User: What is the target, and where does the binder sit?

Expert: It is a bacterial ATP-dependent Clp protease adapter protein. The site is a largely helical surface edged by loops. The effects on binding are inferred from computed structures, and neither has been tested experimentally.

User: Here is the target: MLYFDRNKNFDLLSKAIIDKELKDLFQTEKSKKYAVILHNDRFNSVEYVTKVIKDVFNYSMSKSIWLMLKAHFTGKSTLWIGSQKKAEEKKNKMISYGPDPGMVHRGAQPLQVTVEQCE
And the starting nanobody: QVQLQESGGGLVAAGGSLRLSCAASGNISSLLLTGWYRQAPGKERELVASIISDGNTVYADSVKGRFTISRDNAKNTVYLAMASLKPEDTAVYYCAAGSKINLGSLGNPEGMYQYWGQGTQVTVSS

Backbone model:
């Protein structure tokens, strides 16, 4: 009885420590925020970039123009912030639009989008 | 059609201030964006600041914290308040506006601005 209870209590303590470590890791990862960042490029048209932002994020025309211009002015624009999974999905959706069809002969490539951890 | 006329340029000592004004002949509140470009001798025209119809602003990194763009719909006028001026701010400053997205690329969105003023010279002496 005592040996079984002692061994059972040791196993329960070990499980509780492991569960706490997993919960802490999960909570830390869940609370991290990730940014979807559009980088400047030379070839994709402002109309095309604005449309992709509007479509992917369901933003207004004015907000989409503002975010597009920020990429031009500062070299990059933070389009969205949230979980890593959702940020990666939004990035992949933007890239899936491909280059601006009207600018491919001029060297347009798919939009340059990254997912970066917020500070 | 919208006509734009700049004023307020001139010669100023480094560290000084100027306020540029851009009077519009049309209703400026109906425009999608308004802004200021500048062009120094031998350089390409560059976007300095822009204000979007929702009131959001964008600034070139070189002027951020020193320049402020604003809009007065009642006076049908856009302003560029310039402070802490440097010799490298010497350029012709153009007011520009657009009512819809047009030709241009992400790297050079100048085509979004269909209406342009004649320019006003700003000279910053050392």
């Amino acid at each position: 009885m005592l040996y079984f209870d002692r061994n059972k209590n040791f196993d329960l303590l070990s499980k509780a420590i492991i569960d706490k470590e997993l919960k802490d890791l999960f909570q830390t990862e869940k609370s991290k925020k990730y940014a979807v960042i559009l980088h400047n490029d030379r070839f994709n048209s402002v109309e095309y970039v604005t449309k992709v932002i509007k479509d992917v994020f369901n933003y207004s025309m004015s907000k989409s123009i503002w975010l597009m211009l920020k990429a031009h002015f500062t070299g990059k624009s933070t389009l969205w912030i949230g979980s890593q999974k959702k940020a990666e999905e939004k990035k992949n959706k933007m890239i899936s639009y491909g280059p601006d069809p009207g600018m491919v002969h001029r060297g347009a490539q798919p939009l340059q989008v990254t997912v970066e951890q917020c500070e | 059609q919208v006509q734009l006329q700049e004023s307020g340029g001139g010669l100023v000592a480094a560290g000084g201030s100027l306020r540029l004004s851009c009077a519009a002949s049309g209703n400026i509140s109906s425009l999608l964006l308004t802004g200021w470009y500048r062009q120094a001798p031998g350089k390409e025209r560059e976007l300095v600041a822009s204000i979007i119809s929702d009131g959001n602003t964008v600034y070139a990194d070189s002027v951020k914290g020193r320049f402020t763009i604003s809009r007065d719909n009642a006076k049908n006028t856009v302003y560029l308040a310039m402070a802490s001026l440097k010799p490298e701010d010497t350029a012709v400053y153009y007011c520009a506006a657009g009512s819809k997205i047009n030709l241009g690329s992400l790297g050079n969105p100048e085509g979004m601005y269909q209406y342009w003023g004649q320019g006003t010279q700003v000279t910053v002496s050392s």
How do they meet?

Expert: Numbering runs sequentially along each chain, with no antibody scheme. The nanobody's CDR2 lies along the target helix carrying Ser62, Trp66 and Phe73. CDR3 covers the target's Val46, Met68 and His72 and hydrogen-bonds to the loop around Arg42.

User: Each step mutates the parent sequence, the best nanobody so far. True or false: Val58Thr is predicted to favor binding.

Expert: False; it is predicted to disfavor binding strongly. This CDR2 valine rests against the target's Leu69, Lys70 and Phe73, while the variant finds no reliable placement. Threonine has a similar shape, but its hydroxyl probably suits this greasy patch poorly.

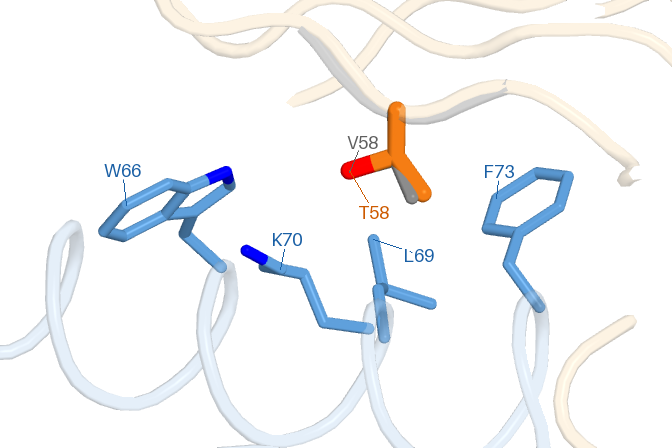
Val58Thr overlaid on the parent pose near target Trp66, Leu69, Lys70 and Phe73, with the old side chain gray, the new orange and target residues blue. Each close-up shows one of several predicted models, with close polar atoms joined by dashes; the text counts only contacts that most of the models share.

User: Is Asn108Ser bad news for binding?

Expert: Yes, predicted binding suffers. Either polar side chain at this CDR3 position only grazes the target's His72. The binder's Ile101 loses contact with target Glu47, but the local contacts offer no clear cause.

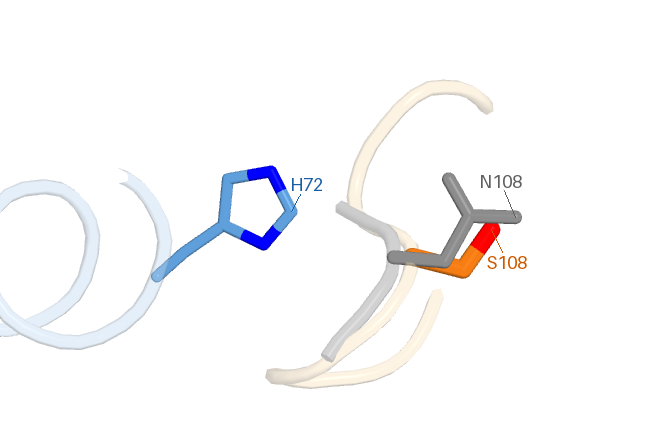
Asn108Ser beside target His72.

User: Up, down or flat: binding after Leu106Tyr + Pro109Gln?

Expert: Far down in the prediction. In CDR3, Leu106 nestles against the target's Asn40, Val49 and Met68, and Pro109 against Leu69 and His72. The variant has no dependable pose. Tyrosine's bulk or the loss of proline's rigidity could be responsible.

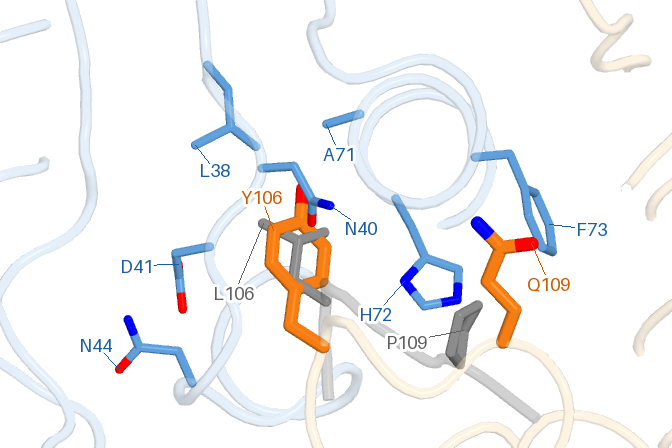
Leu106Tyr + Pro109Gln near target Asn40, Asp41, Asn44, His72 and Phe73.

User: So if I introduce Ile52Thr + Leu106Ser, does binding go down?

Expert: Yes, it is predicted to drop. Thr52 in CDR2 keeps isoleucine's contacts with the target's Ser62 and Trp66, though with less nonpolar surface. Ser106 gives up leucine's packing and its hydrogen bonds to target Asn44 and His72, making a backbone bond to Val46 instead. The pose shifts, and neither mutation can be blamed alone.

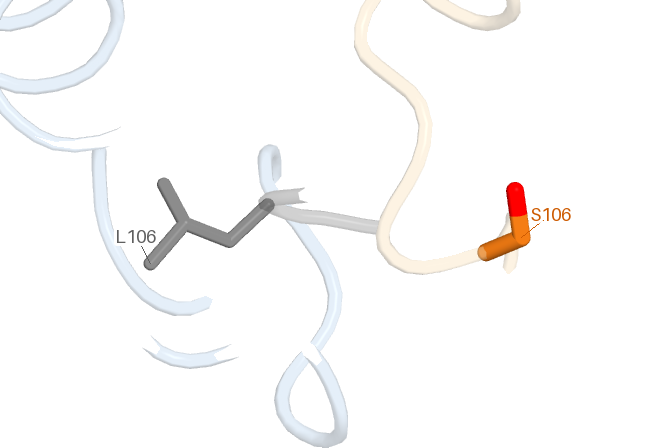
Leu106Ser, with the old binder overlaid on the new pose and no target residue near enough to draw.

User: True or false: Val58Ile should favor binding.

Expert: False; the model disfavors it. Isoleucine keeps valine's contacts and adds the target's Trp66, but the binder's Ala60 loses target Phe73, and its Ser105 loses a hydrogen bond to Arg42. Even one extra carbon may unsettle the fit.

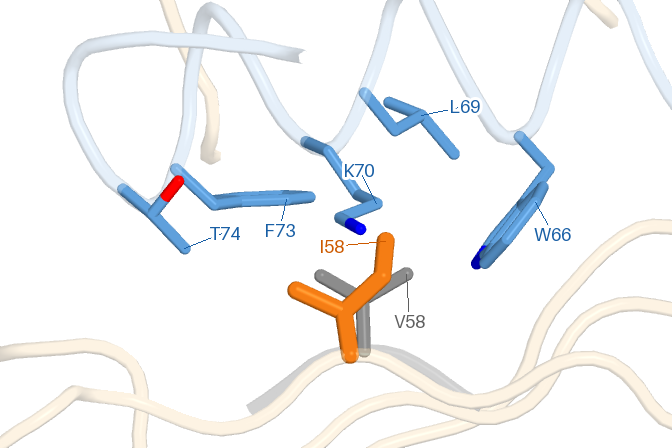
Val58Ile among target Trp66, Leu69, Lys70, Phe73 and Thr74.

User: Does Ile52Met spell trouble for binding?

Expert: Yes, predicted binding suffers badly. Isoleucine sits against the target's Ser62 and Trp66, whereas methionine leaves the complex without a trustworthy pose. A longer, floppier chain may fit poorly there despite being hydrophobic.

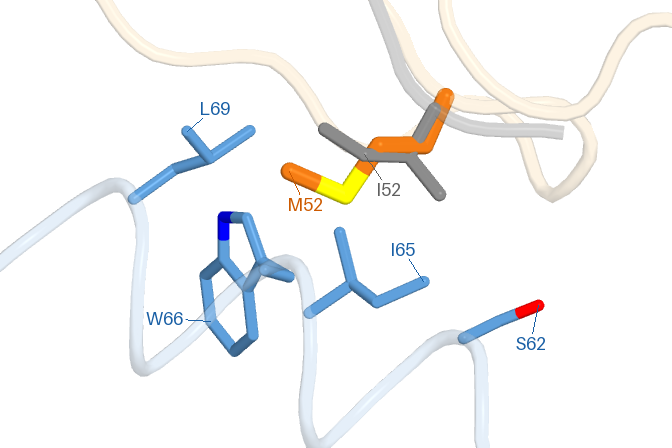
Ile52Met overlaid on the parent pose near target Ser62, Ile65, Trp66 and Leu69.

User: Up, down or flat after Ser50Ile + Ser105Met?

Expert: About flat in the prediction, so the parent sequence stays. In CDR2, Ser50 only skims the target's Leu69, while isoleucine presses on Leu69 and Phe73. In CDR3, Met105 trades serine's hydrogen bond to the target's Arg42 backbone for packing on target Phe43 and Met103. The binder's Val58 loses Leu69 and Phe73, so gains and losses may cancel.

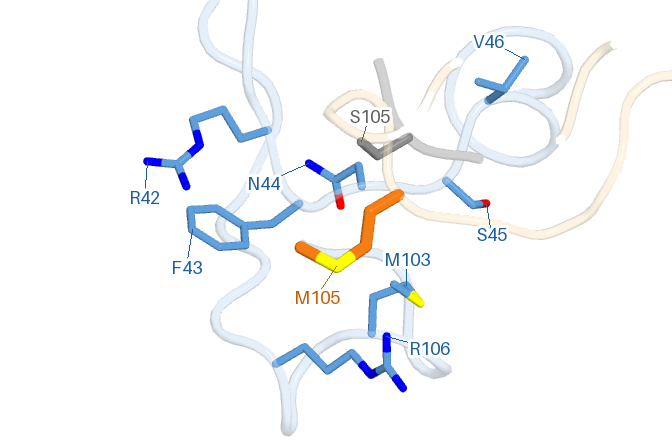
Ser105Met near target Arg42, Phe43, Met103 and Arg106.

User: If I introduce Gly104Leu, does binding go down?

Expert: Yes, the modeled drop is steep. This CDR3 glycine makes a backbone hydrogen bond with the target's Val46, and leucine yields no convincing pose. The loop may need glycine's small size or flexibility.

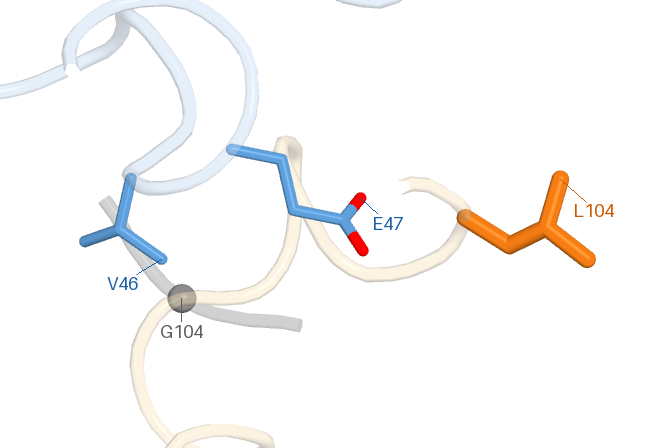
Gly104Leu overlaid on the parent pose near target Val46 and Glu47.

User: True or false: Met112Gln is expected to favor binding.

Expert: False; it is expected to hurt greatly. This CDR3 methionine lies against the target's Val46 and Met68. Glutamine merely brushes target Trp66, and the pose shifts. A polar amide seems a poor partner for that nonpolar surface.

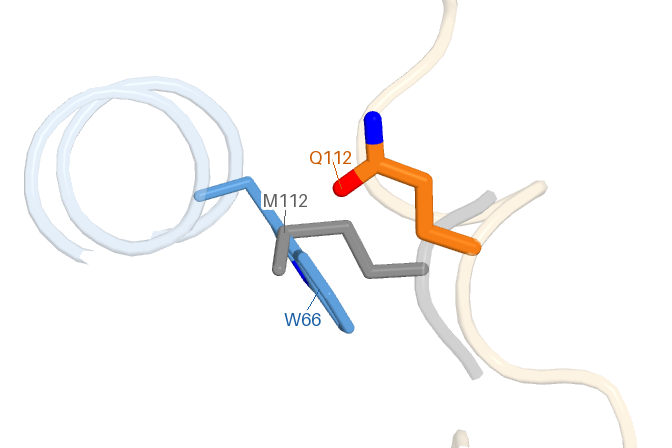
Met112Gln near target Trp66, with the old binder overlaid on the new pose.

User: Is Pro109Tyr bad news?

Expert: Yes, predicted binding suffers heavily. Proline fits against the target's Leu69 and His72, while tyrosine gives no credible placement. Its large ring may crowd the site, and the loop loses proline's constraint.

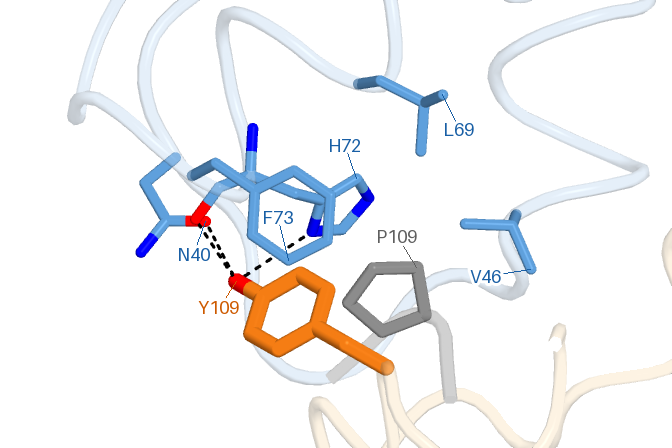
Pro109Tyr near target Asn40, Val46, Leu69, His72 and Phe73.

User: Up, down or flat after Tyr59Phe + Leu106Ser?

Expert: Up in the prediction, and this becomes the parent sequence. Position 59 in CDR2 loses a hydroxyl and stays peripheral, grazing the target's Thr74 instead of Phe73. Ser106 again exchanges leucine's contacts for a backbone bond to target Val46. The binder's Leu103 takes over target Glu47 and Ile65 from Ile101, and Pro109 gains Val46. CDR3 may settle better, but Leu106Ser lost when paired with Ile52Thr, so neither mutation earns sole credit.

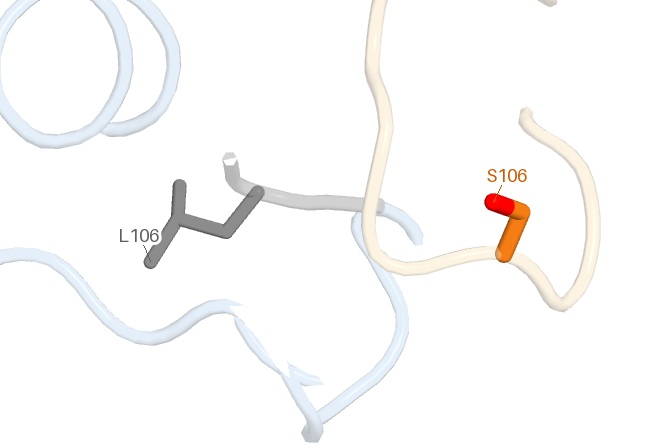
Leu106Ser, with the old binder overlaid on the new pose and no target residue within drawing range.

User: So if I introduce Pro109Ile, does binding go down?

Expert: Yes, it is predicted to fall sharply. Isoleucine keeps proline's contacts with the target's Val46, Leu69, His72 and Phe73 and adds Met68, but the binder's Ser106 loses its bond to Val46. Every replacement of Pro109 so far fares badly, suggesting that its ring shapes the loop.

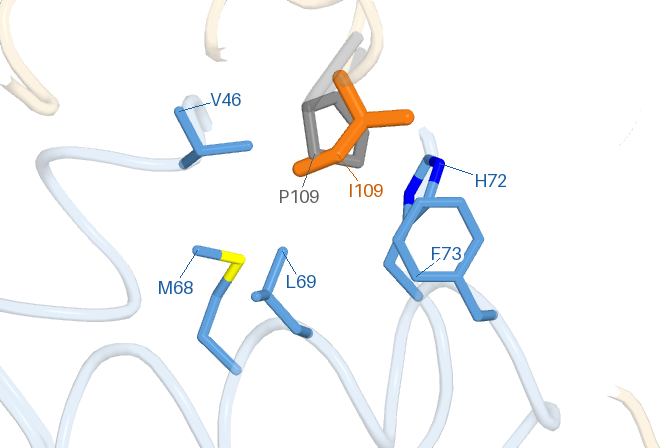
Pro109Ile among target Val46, Met68, Leu69, His72 and Phe73.

User: True or false: Val58Leu + Gly104Ser would favor binding in the model.

Expert: False; predicted binding is much weaker. The nanobody adopts a different pose, with position 58 leaving the target's Lys70 and Phe73 for Val46, Glu47, Ile65 and Met68. Gly104 lightly touches target Ser45 to Glu47, while serine has no consistent contact. Other single substitutions at both positions also hurt, so either could be responsible.

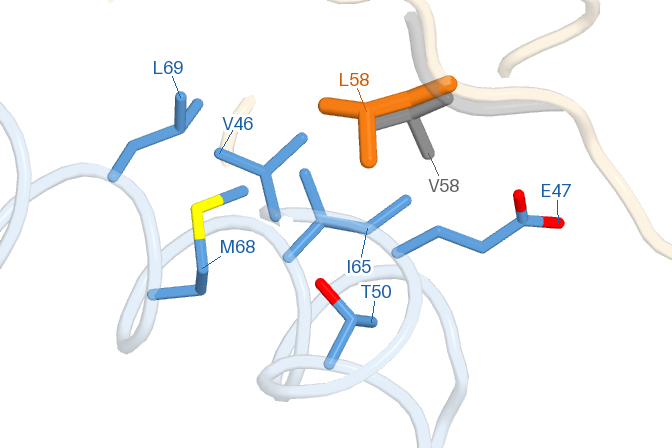
Val58Leu near target Val46, Glu47, Ile65 and Met68, with the old binder overlaid on the new pose.

User: Is Gly107Ser bad news for binding?

Expert: No, good news: predicted binding rises, making this the parent sequence. The CDR3 glycine only skims the target loop, whereas serine hydrogen-bonds to the target's Arg42 backbone and leans on Phe43. A small polar side chain plausibly suits that exposed backbone. The binder's Asp54 also gains a hydrogen bond to target Ser62, although its Leu103 and Met112 lose some packing.

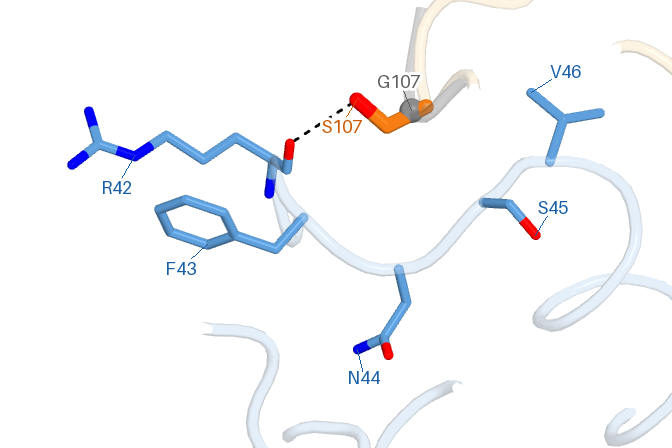
Gly107Ser beside target Arg42, Phe43, Asn44, Ser45 and Val46.

User: Up, down or flat after Tyr113Leu?

Expert: Well down, by prediction. This CDR3 tyrosine has only slight contact with the target's Leu69, and leucine has no steady partner. Elsewhere, the binder's Leu32 and Asp54 lose target Ser62, and Ile101 loses Met61. The aromatic ring may support the loop, since direct contact hardly explains the drop.

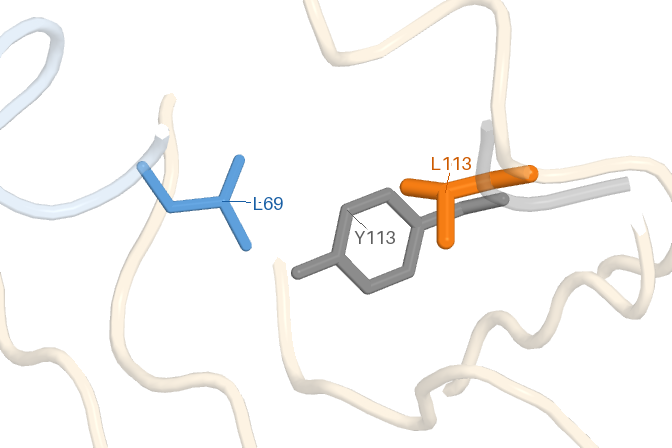
Tyr113Leu near target Leu69.

User: If I introduce Ser106Lys + Asn108Tyr, does binding go down?

Expert: Yes, the computed drop is large. Lys106 loses serine's backbone bond to the target's Val46 and only brushes Ser45 to Glu47. Tyr108 packs against target His72, which asparagine just grazes, but the binder's Asp54 loses its bond to Ser62. The added bulk may distort CDR3, though the two effects cannot be separated.

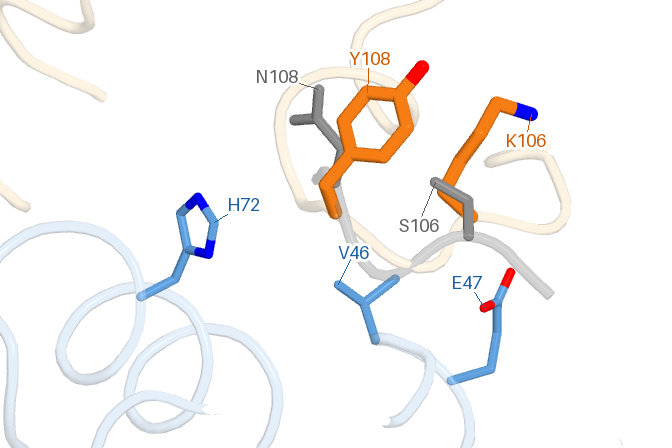
Ser106Lys + Asn108Tyr near target Val46, Glu47 and His72.

User: Which design comes out best overall?

Expert: The one carrying Tyr59Phe + Leu106Ser + Gly107Ser. It is predicted to bind far better than the start, with a confidently modeled interface.
Its sequence is: QVQLQESGGGLVAAGGSLRLSCAASGNISSLLLTGWYRQAPGKERELVASIISDGNTVFADSVKGRFTISRDNAKNTVYLAMASLKPEDTAVYYCAAGSKINLGSSSNPEGMYQYWGQGTQVTVSS

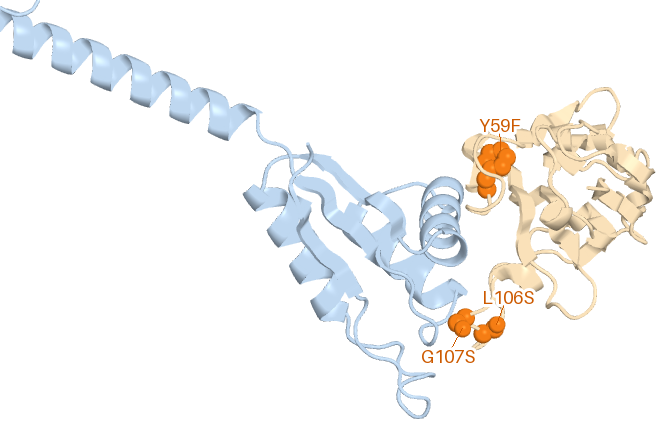
The final complex, with the target pale blue, the binder pale orange and side chains differing from the start as orange spheres.

User: What does this target want from a binder?

Expert: The predictions favor closely fitting nonpolar side chains along the target's helices: binder Ile52 against Trp66 and Leu69, Val58 against Lys70 and Phe73, Pro109 against Val46 and His72, and Met112 against Val46 and Ile65. They favor small polar residues for hydrogen bonding: Ser106 through its backbone to target Val46, Ser107 to the Arg42 backbone, and Asp54 to Ser62. Ser106 is supported in combination with Phe59.

They also favor keeping the binder's Gly104, Asn108 and Tyr113, despite little direct contact. They argue against polar replacements at 58 or 112, longer chains at 52 or 58, and replacing Pro109. Extra contacts from a larger side chain do not help when the surrounding fit is lost.